Designing a minibinder against an SsgA family regulator

The target was an SsgA family sporulation and cell division regulator from Amycolatopsis.

Target sequence: MTTIEFTVHVLVETGQAAVNGRYDAAEPYAISFGFPGADWAISRDMLAEALRDGQAGIGDVRVTARGDLITVGLSSPDGCGWVVFRRDDLAELVSRTFDTVRPGTEGDALDWSAAAEVFPGVSFR

Starting binder sequence: MKFEVEQIGDDIEVDVYDDDGEFIRTLYYYIAPNGRVLHALPNPSEEEKTIIYIVHRYVELNQ

A model of the two together, with the target as the first chain:
């Protein structure tokens, strides 16, 4: 299984920060970020959509692109904040993840039998 | 953990319970106009990380 570990530099309310994170081909839908205050798993598709279309997200999470900056608004019971990425840094990260697991093929490598065993108590409407 | 999945319009709510049946929190997933599932989850457990696969499958099958 392929894992990308990365560090990106961002701007938060208190100034510049170096954020560590990872992308794991075994969890291909999300990118993990170690933001100040909390770790976040953010959908890769949401970040890609914001880079392409200038905005993405609904509810508690909004991603907005303006010029060379991508602002990710985050809400949780423990606080709210903003993380600002350089567009080029986030685009390069997303591109690396696309090279690792191509969009549209995320489910091809998953063992759905093992996933079901992990969640025997899942019920649907 | 136990998970109860319910679609409400374009939102998918996943209620999470511990092994003793106590409610932990609700996770939110969103179906974008193009059919892709979006999310941002703070401090997810390993089990919560993998529930996204089941949510994607559910959306794919129910369209």
């Amino acid at each position: 299984m392929t894992t990308i570990e990365f560090t990106v530099h961002v701007l938060v309310e208190t100034g510049q920060a170096a954020v560590n994170g990872r992308y794991d081909a075994a969890e291909p839908y999300a990118i993990s970020f170690g933001f100040p205050g909390a770790d976040w798993a953010i959908s890769r598709d949401m970040l890609a959509e914001a880079l392409r279309d200038g905005q993405a997200g609904i509810g508690d999470v909004r991603v907005t692109a303006r010029g060379d900056l991508i602002t990710v608004g985050l809400s949780s019971p423990d606080g709210c904040g903003w993380v600002v990425f350089r567009r080029d840094d986030l685009a390069e990260l997303v591109s690396r993840t696309f090279d690792t697991v191509r969009p549209g093929t995320e489910g091809d490598a998953l063992d759905w039998s093992a996933a079901a065993e992990v969640f025997p108590g899942v019920s649907f409407r | 953990m136990k998970f109860e999945v319910e679609q409400i319009g374009d939102d998918i709510e996943v209620d999470v319970y511990d092994d003793d049946g106590e409610f932990i929190r609700t996770l939110y997933y969103y179906i974008a106009p193009n059919g892709r599932v979006l999310h941002a989850l703070p401090n997810p457990s390993e089990e919560e990380k993998t529930i996204i696969y089941i949510v994607h499958r559910y959306v794919e099958l129910n369209q």

All structures and effects on binding described here were computed, and none was measured in an experiment.

The first candidate changed Tyr53 to Leu in the binder's helix, and the modelled interface improved. Tyrosine had hydrogen-bonded to the backbone of target Ala26 and Glu27. Leucine gave up those bonds and contact with target Pro28 but still met Tyr29, Leu110 and Trp112, while binder Phe3 and Thr50 gained contacts with a target helix. A smaller nonpolar side chain may have let the binder settle more favorably. This candidate became the template for further substitutions.

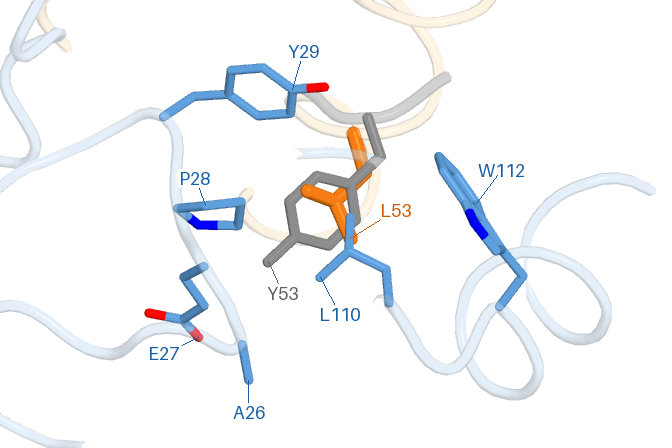
Binder Tyr53 (gray) to Leu (orange), with target residues including Tyr29, Leu110 and Trp112 in blue. Here and below, any dashes link polar atoms that lie close in one sampled model; the description keeps to bonds found in a majority of the models.

Combining Asn43 to Tyr in a binder loop with His56 to Tyr in the helix gave a candidate that ranked far lower. The side-chain hydrogen bond at position 43 moved from the backbone of target Asp39 to that of Gly37, while position 56 stayed against target Tyr29. The new contacts of binder Phe3 and Thr50 disappeared, but neither substitution could be blamed individually.

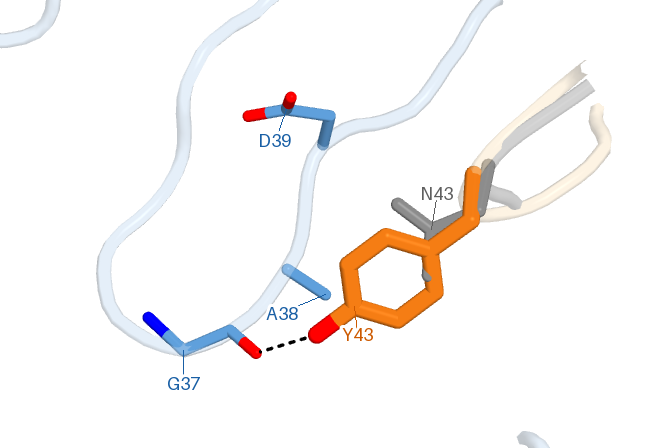
Asn43 to Tyr, beside target Gly37, Ala38 and Asp39.

Changing Tyr58 to Trp in the binder's helix left the ranking about the same, and the template was retained. Both rings touched target Phe124, and the larger one found no additional partner.

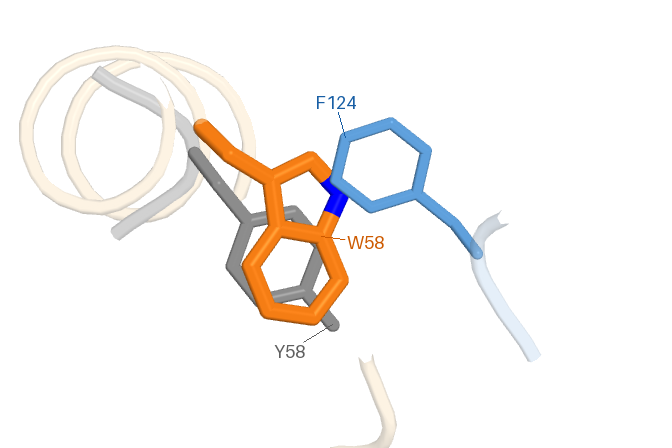
Tyr58 to Trp, beside target Phe124.

With Arg36 to His in the binder's fourth strand and Leu53 to Ala, the modelled interface deteriorated sharply. Histidine lost arginine's salt bridges to target Asp45 and Glu106, and alanine no longer reached target Leu110. The cost could have come from lost charge pairing, reduced nonpolar burial or both.

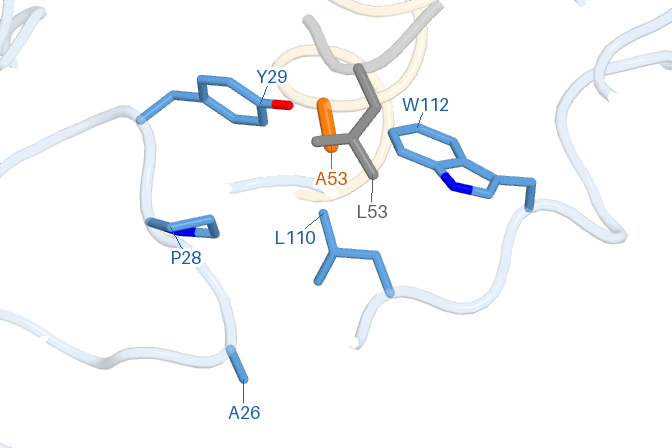
Leu53 to Ala, near target Tyr29, Leu110 and Trp112.

Leu38 to Val, also in the fourth strand, was predicted to destabilize the complex. Valine still touched target Asp45 and Met46, but neighboring binder His39 lost a backbone hydrogen bond to target Ser43. The shorter, beta-branched side chain may have shifted the strand, and new salt bridges to target Arg125 elsewhere did not compensate.

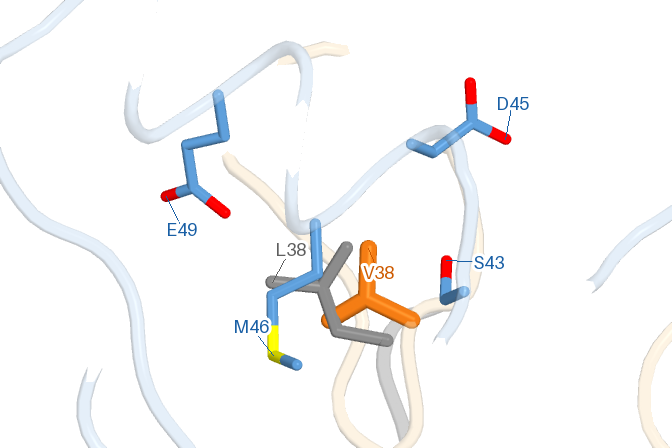
Leu38 to Val, near target Ser43, Asp45 and Met46.

Farther along that strand, Leu41 to His ranked higher and entered the template. Both residues paired with target Ala41 through the backbone. The only new contact lay elsewhere, between binder Lys49 and target Glu27, so the contacts offered no clear explanation.

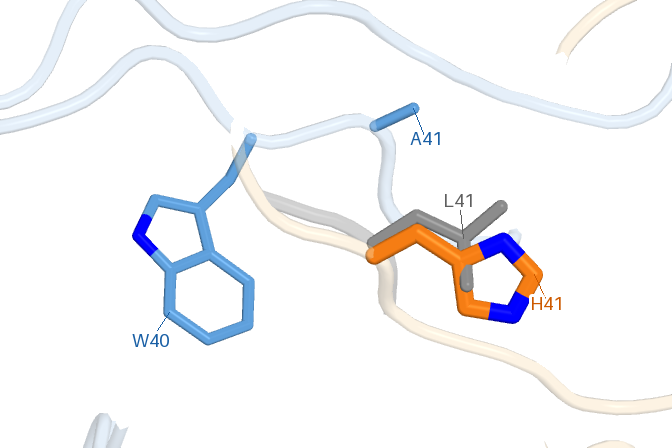
Leu41 to His, beside target Trp40 and Ala41.

A candidate carrying His39 to Thr in the fourth strand and Asn43 to Lys ranked far below the template. The backbone hydrogen bonds survived at both positions. However, threonine lost histidine's packing against target Ser43, and lysine lacked asparagine's side-chain hydrogen bond to the backbone of target Asp39. Side chains apparently mattered even where strand pairing was intact.

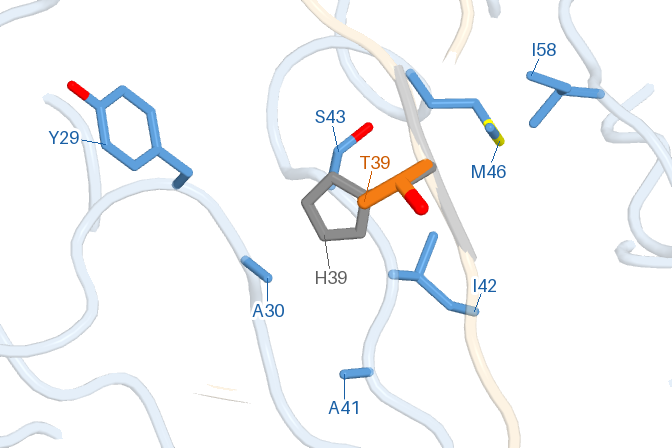
His39 to Thr, near target Tyr29, Ala30 and Ser43.

When His39 to Asn was tried alone, the modelled interface deteriorated. Like threonine, asparagine preserved the backbone bonds to target Ser43 without resting against that residue, which suggested that a ring filled this space better than a small polar group.

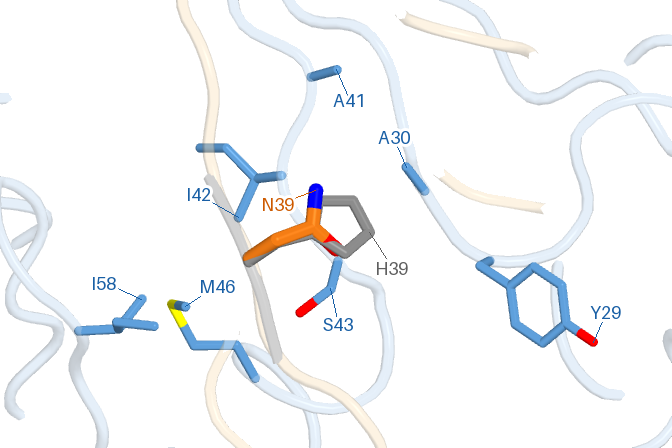
His39 to Asn, near target Tyr29, Ala30 and Ser43.

At the binder's amino terminus, Met1 to Asn made no appreciable difference to the ranking and was not kept. Methionine had only grazed target Gly121, and asparagine made no consistent contact.

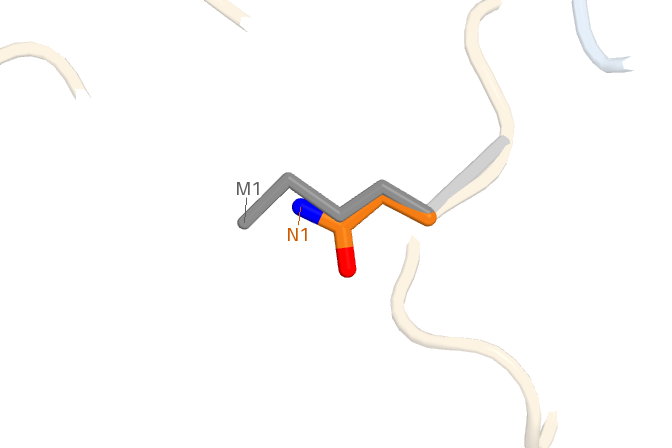
Met1 to Asn, with no target residue close enough to draw.

The helix substitution Ile54 to Met ranked about level with the template and was set aside. Methionine kept contact with target Phe119 and exchanged Ala115 for Val122, apparently an even trade between nonpolar partners.

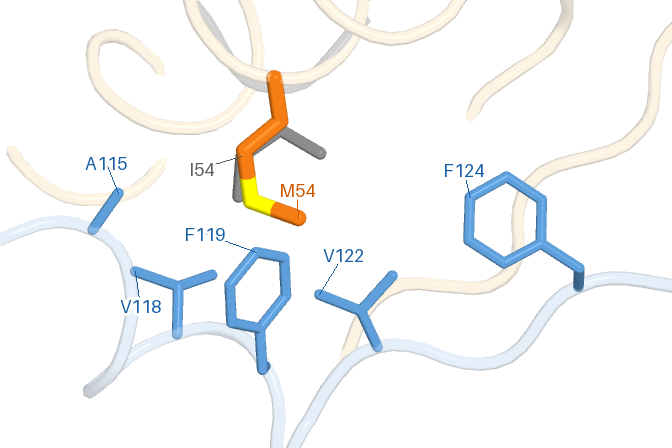
Ile54 to Met, near target Ala115, Phe119 and Val122.

Changing binder His41 to Tyr was predicted to destabilize the complex greatly. Backbone pairing with target Ala41 persisted, and no lost contact accounted for the result. Since histidine outranked both leucine and tyrosine, its compact polar ring may have suited this site.

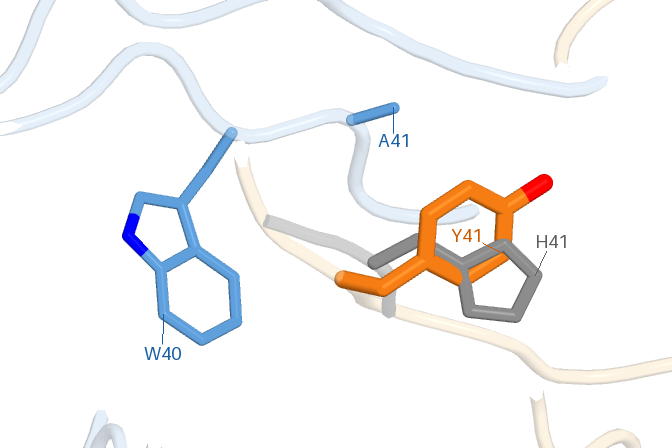
His41 to Tyr, beside target Trp40 and Ala41.

His56 to Tyr, this time on its own, ranked lower. Tyrosine kept contact with target Tyr29 and added Trp112, but binder Thr50 parted from target Ala115 and Val118. The same loss had occurred in the earlier candidate with Tyr56, suggesting that the larger ring displaced the binder's helix.

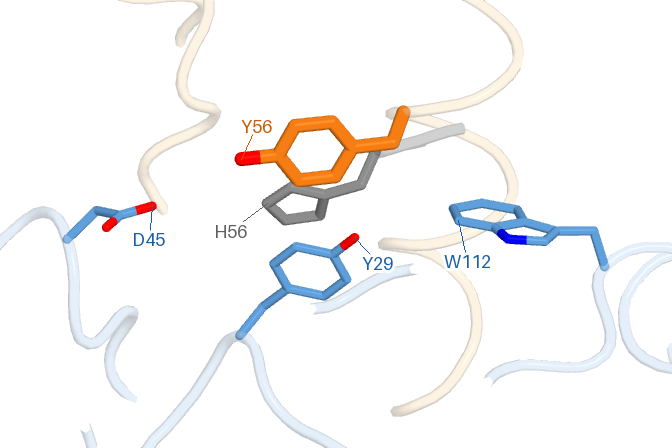
His56 to Tyr, near target Tyr29, Asp45 and Trp112.

Pairing Glu4 to Ala in the binder's first strand with Leu53 to Tyr made the modelled interface deteriorate markedly. Alanine removed a salt bridge to target Arg125. Tyrosine regained its hydrogen bond to target Ala26, but binder Phe3 and Thr50 lost their contacts with the target helix. This agreed with the earlier preference for leucine, although each substitution's share remained unknown.

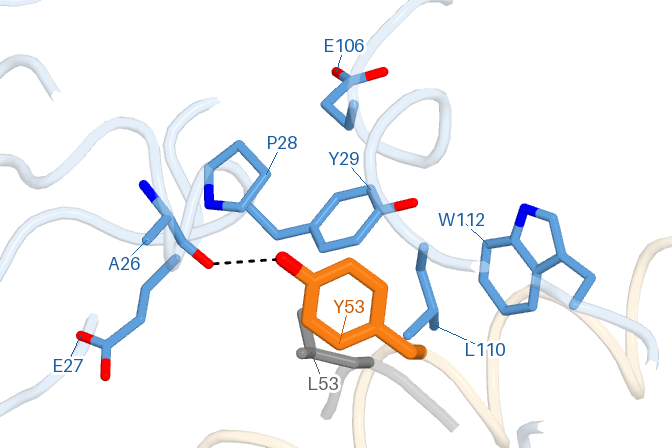
Leu53 to Tyr, near target Ala26, Tyr29 and Trp112.

Pro33 to Asp in a binder loop, together with His39 to Phe, was predicted to stabilize the complex, and both joined the template. Position 33 had no lasting target contact before or after. Phenylalanine maintained backbone pairing and packing with target Ser43 and also reached Tyr29 and Ala30. Broader contact by a nonpolar ring was a plausible explanation, but neither substitution was tested alone.

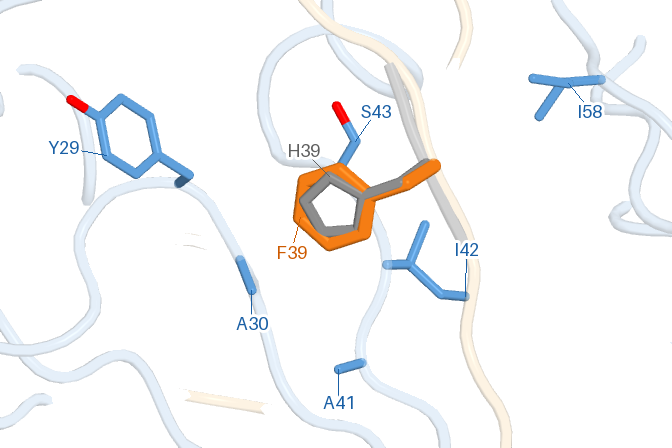
His39 to Phe, near target Tyr29, Ala30 and Ser43.

Lys2 to Arg in the first strand left the modelled interface essentially unchanged and was not adopted. Both positively charged residues merely brushed target Gly121.

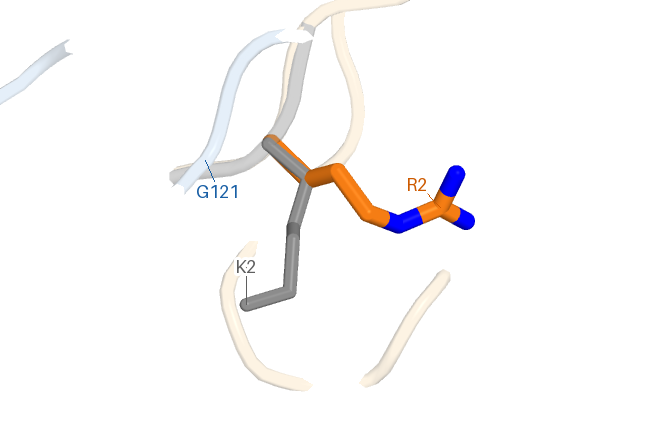
Lys2 to Arg, beside target Gly121.

The helix substitutions Leu53 to Lys and Tyr58 to Phe together ranked lower. Phenylalanine preserved the contact with target Phe124, whereas lysine formed a salt bridge to target Glu27 but left Trp112. Binder Arg36 also traded its salt bridges with target Asp45 and Glu106 for one with Glu49. The new charge pairs seemed insufficient to repay these losses.

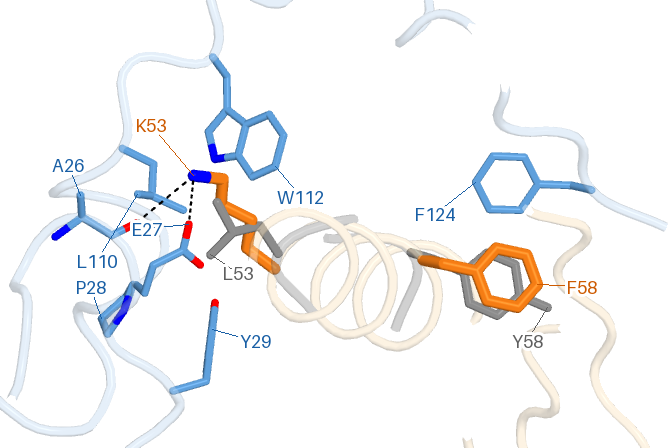
Leu53 to Lys and Tyr58 to Phe, with target Glu27, Tyr29, Trp112 and Phe124.

With Phe39 to Tyr and Ile54 to Leu, the modelled interface deteriorated. Tyrosine replaced packing against target Tyr29 with a hydrogen bond to its backbone. Leucine touched target Val122 in place of Ala115, Val118 and Phe119, and binder Arg36 again switched salt bridge partners. Reduced nonpolar contact at either substituted position could have contributed.

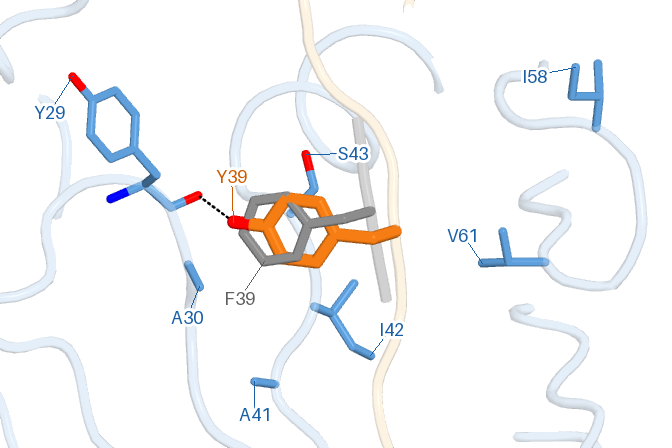
Phe39 to Tyr, near target Tyr29, Ala30 and Ser43.

The best design therefore carried Pro33 to Asp, His39 to Phe, Leu41 to His and Tyr53 to Leu. It ranked far higher than the starting binder, and its interface was predicted with confidence.

Final binder sequence: MKFEVEQIGDDIEVDVYDDDGEFIRTLYYYIADNGRVLFAHPNPSEEEKTIILIVHRYVELNQ

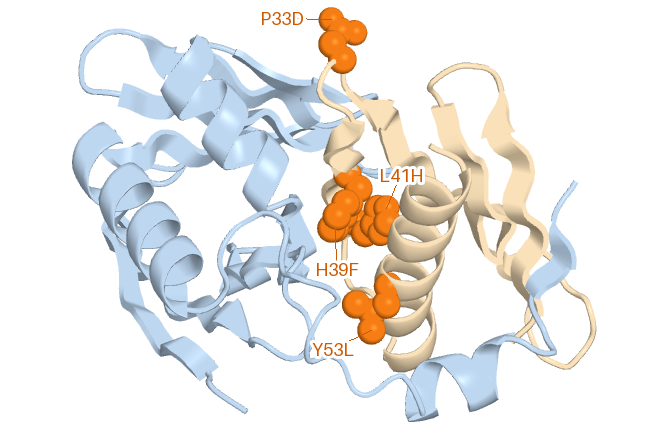
The final complex, with the target pale blue, the binder pale orange and the substituted side chains as orange spheres.

Overall, the predictions favored a binder that paired with two stretches of target backbone: binder Phe3 and Val5 along target residues 121 to 125, and binder positions 39, 41 and 43 opposite target Ser43, Ala41 and Asp39. Around the latter stretch, the preferred binder side chains were leucine at 38, a nonpolar phenylalanine ring at 39 and histidine at 41. Arginine at 36, facing acidic target residues, and a hydrogen-bonding asparagine at 43 also appeared worth keeping, although the evidence for these two and for Phe39 came from paired substitutions.

On the binder's helix, the models favored medium-sized nonpolar residues: leucine at 53 against target Tyr29 and Trp112, and isoleucine or methionine at 54 against target Phe119. Tyrosine or tryptophan at 58 served against target Phe124. The predictions argued against valine at 38, small polar residues at 39, and tyrosine at 41, 53 or 56. At the last two positions, extra local contacts accompanied a lower ranking and the separation of binder Thr50 from the target helix.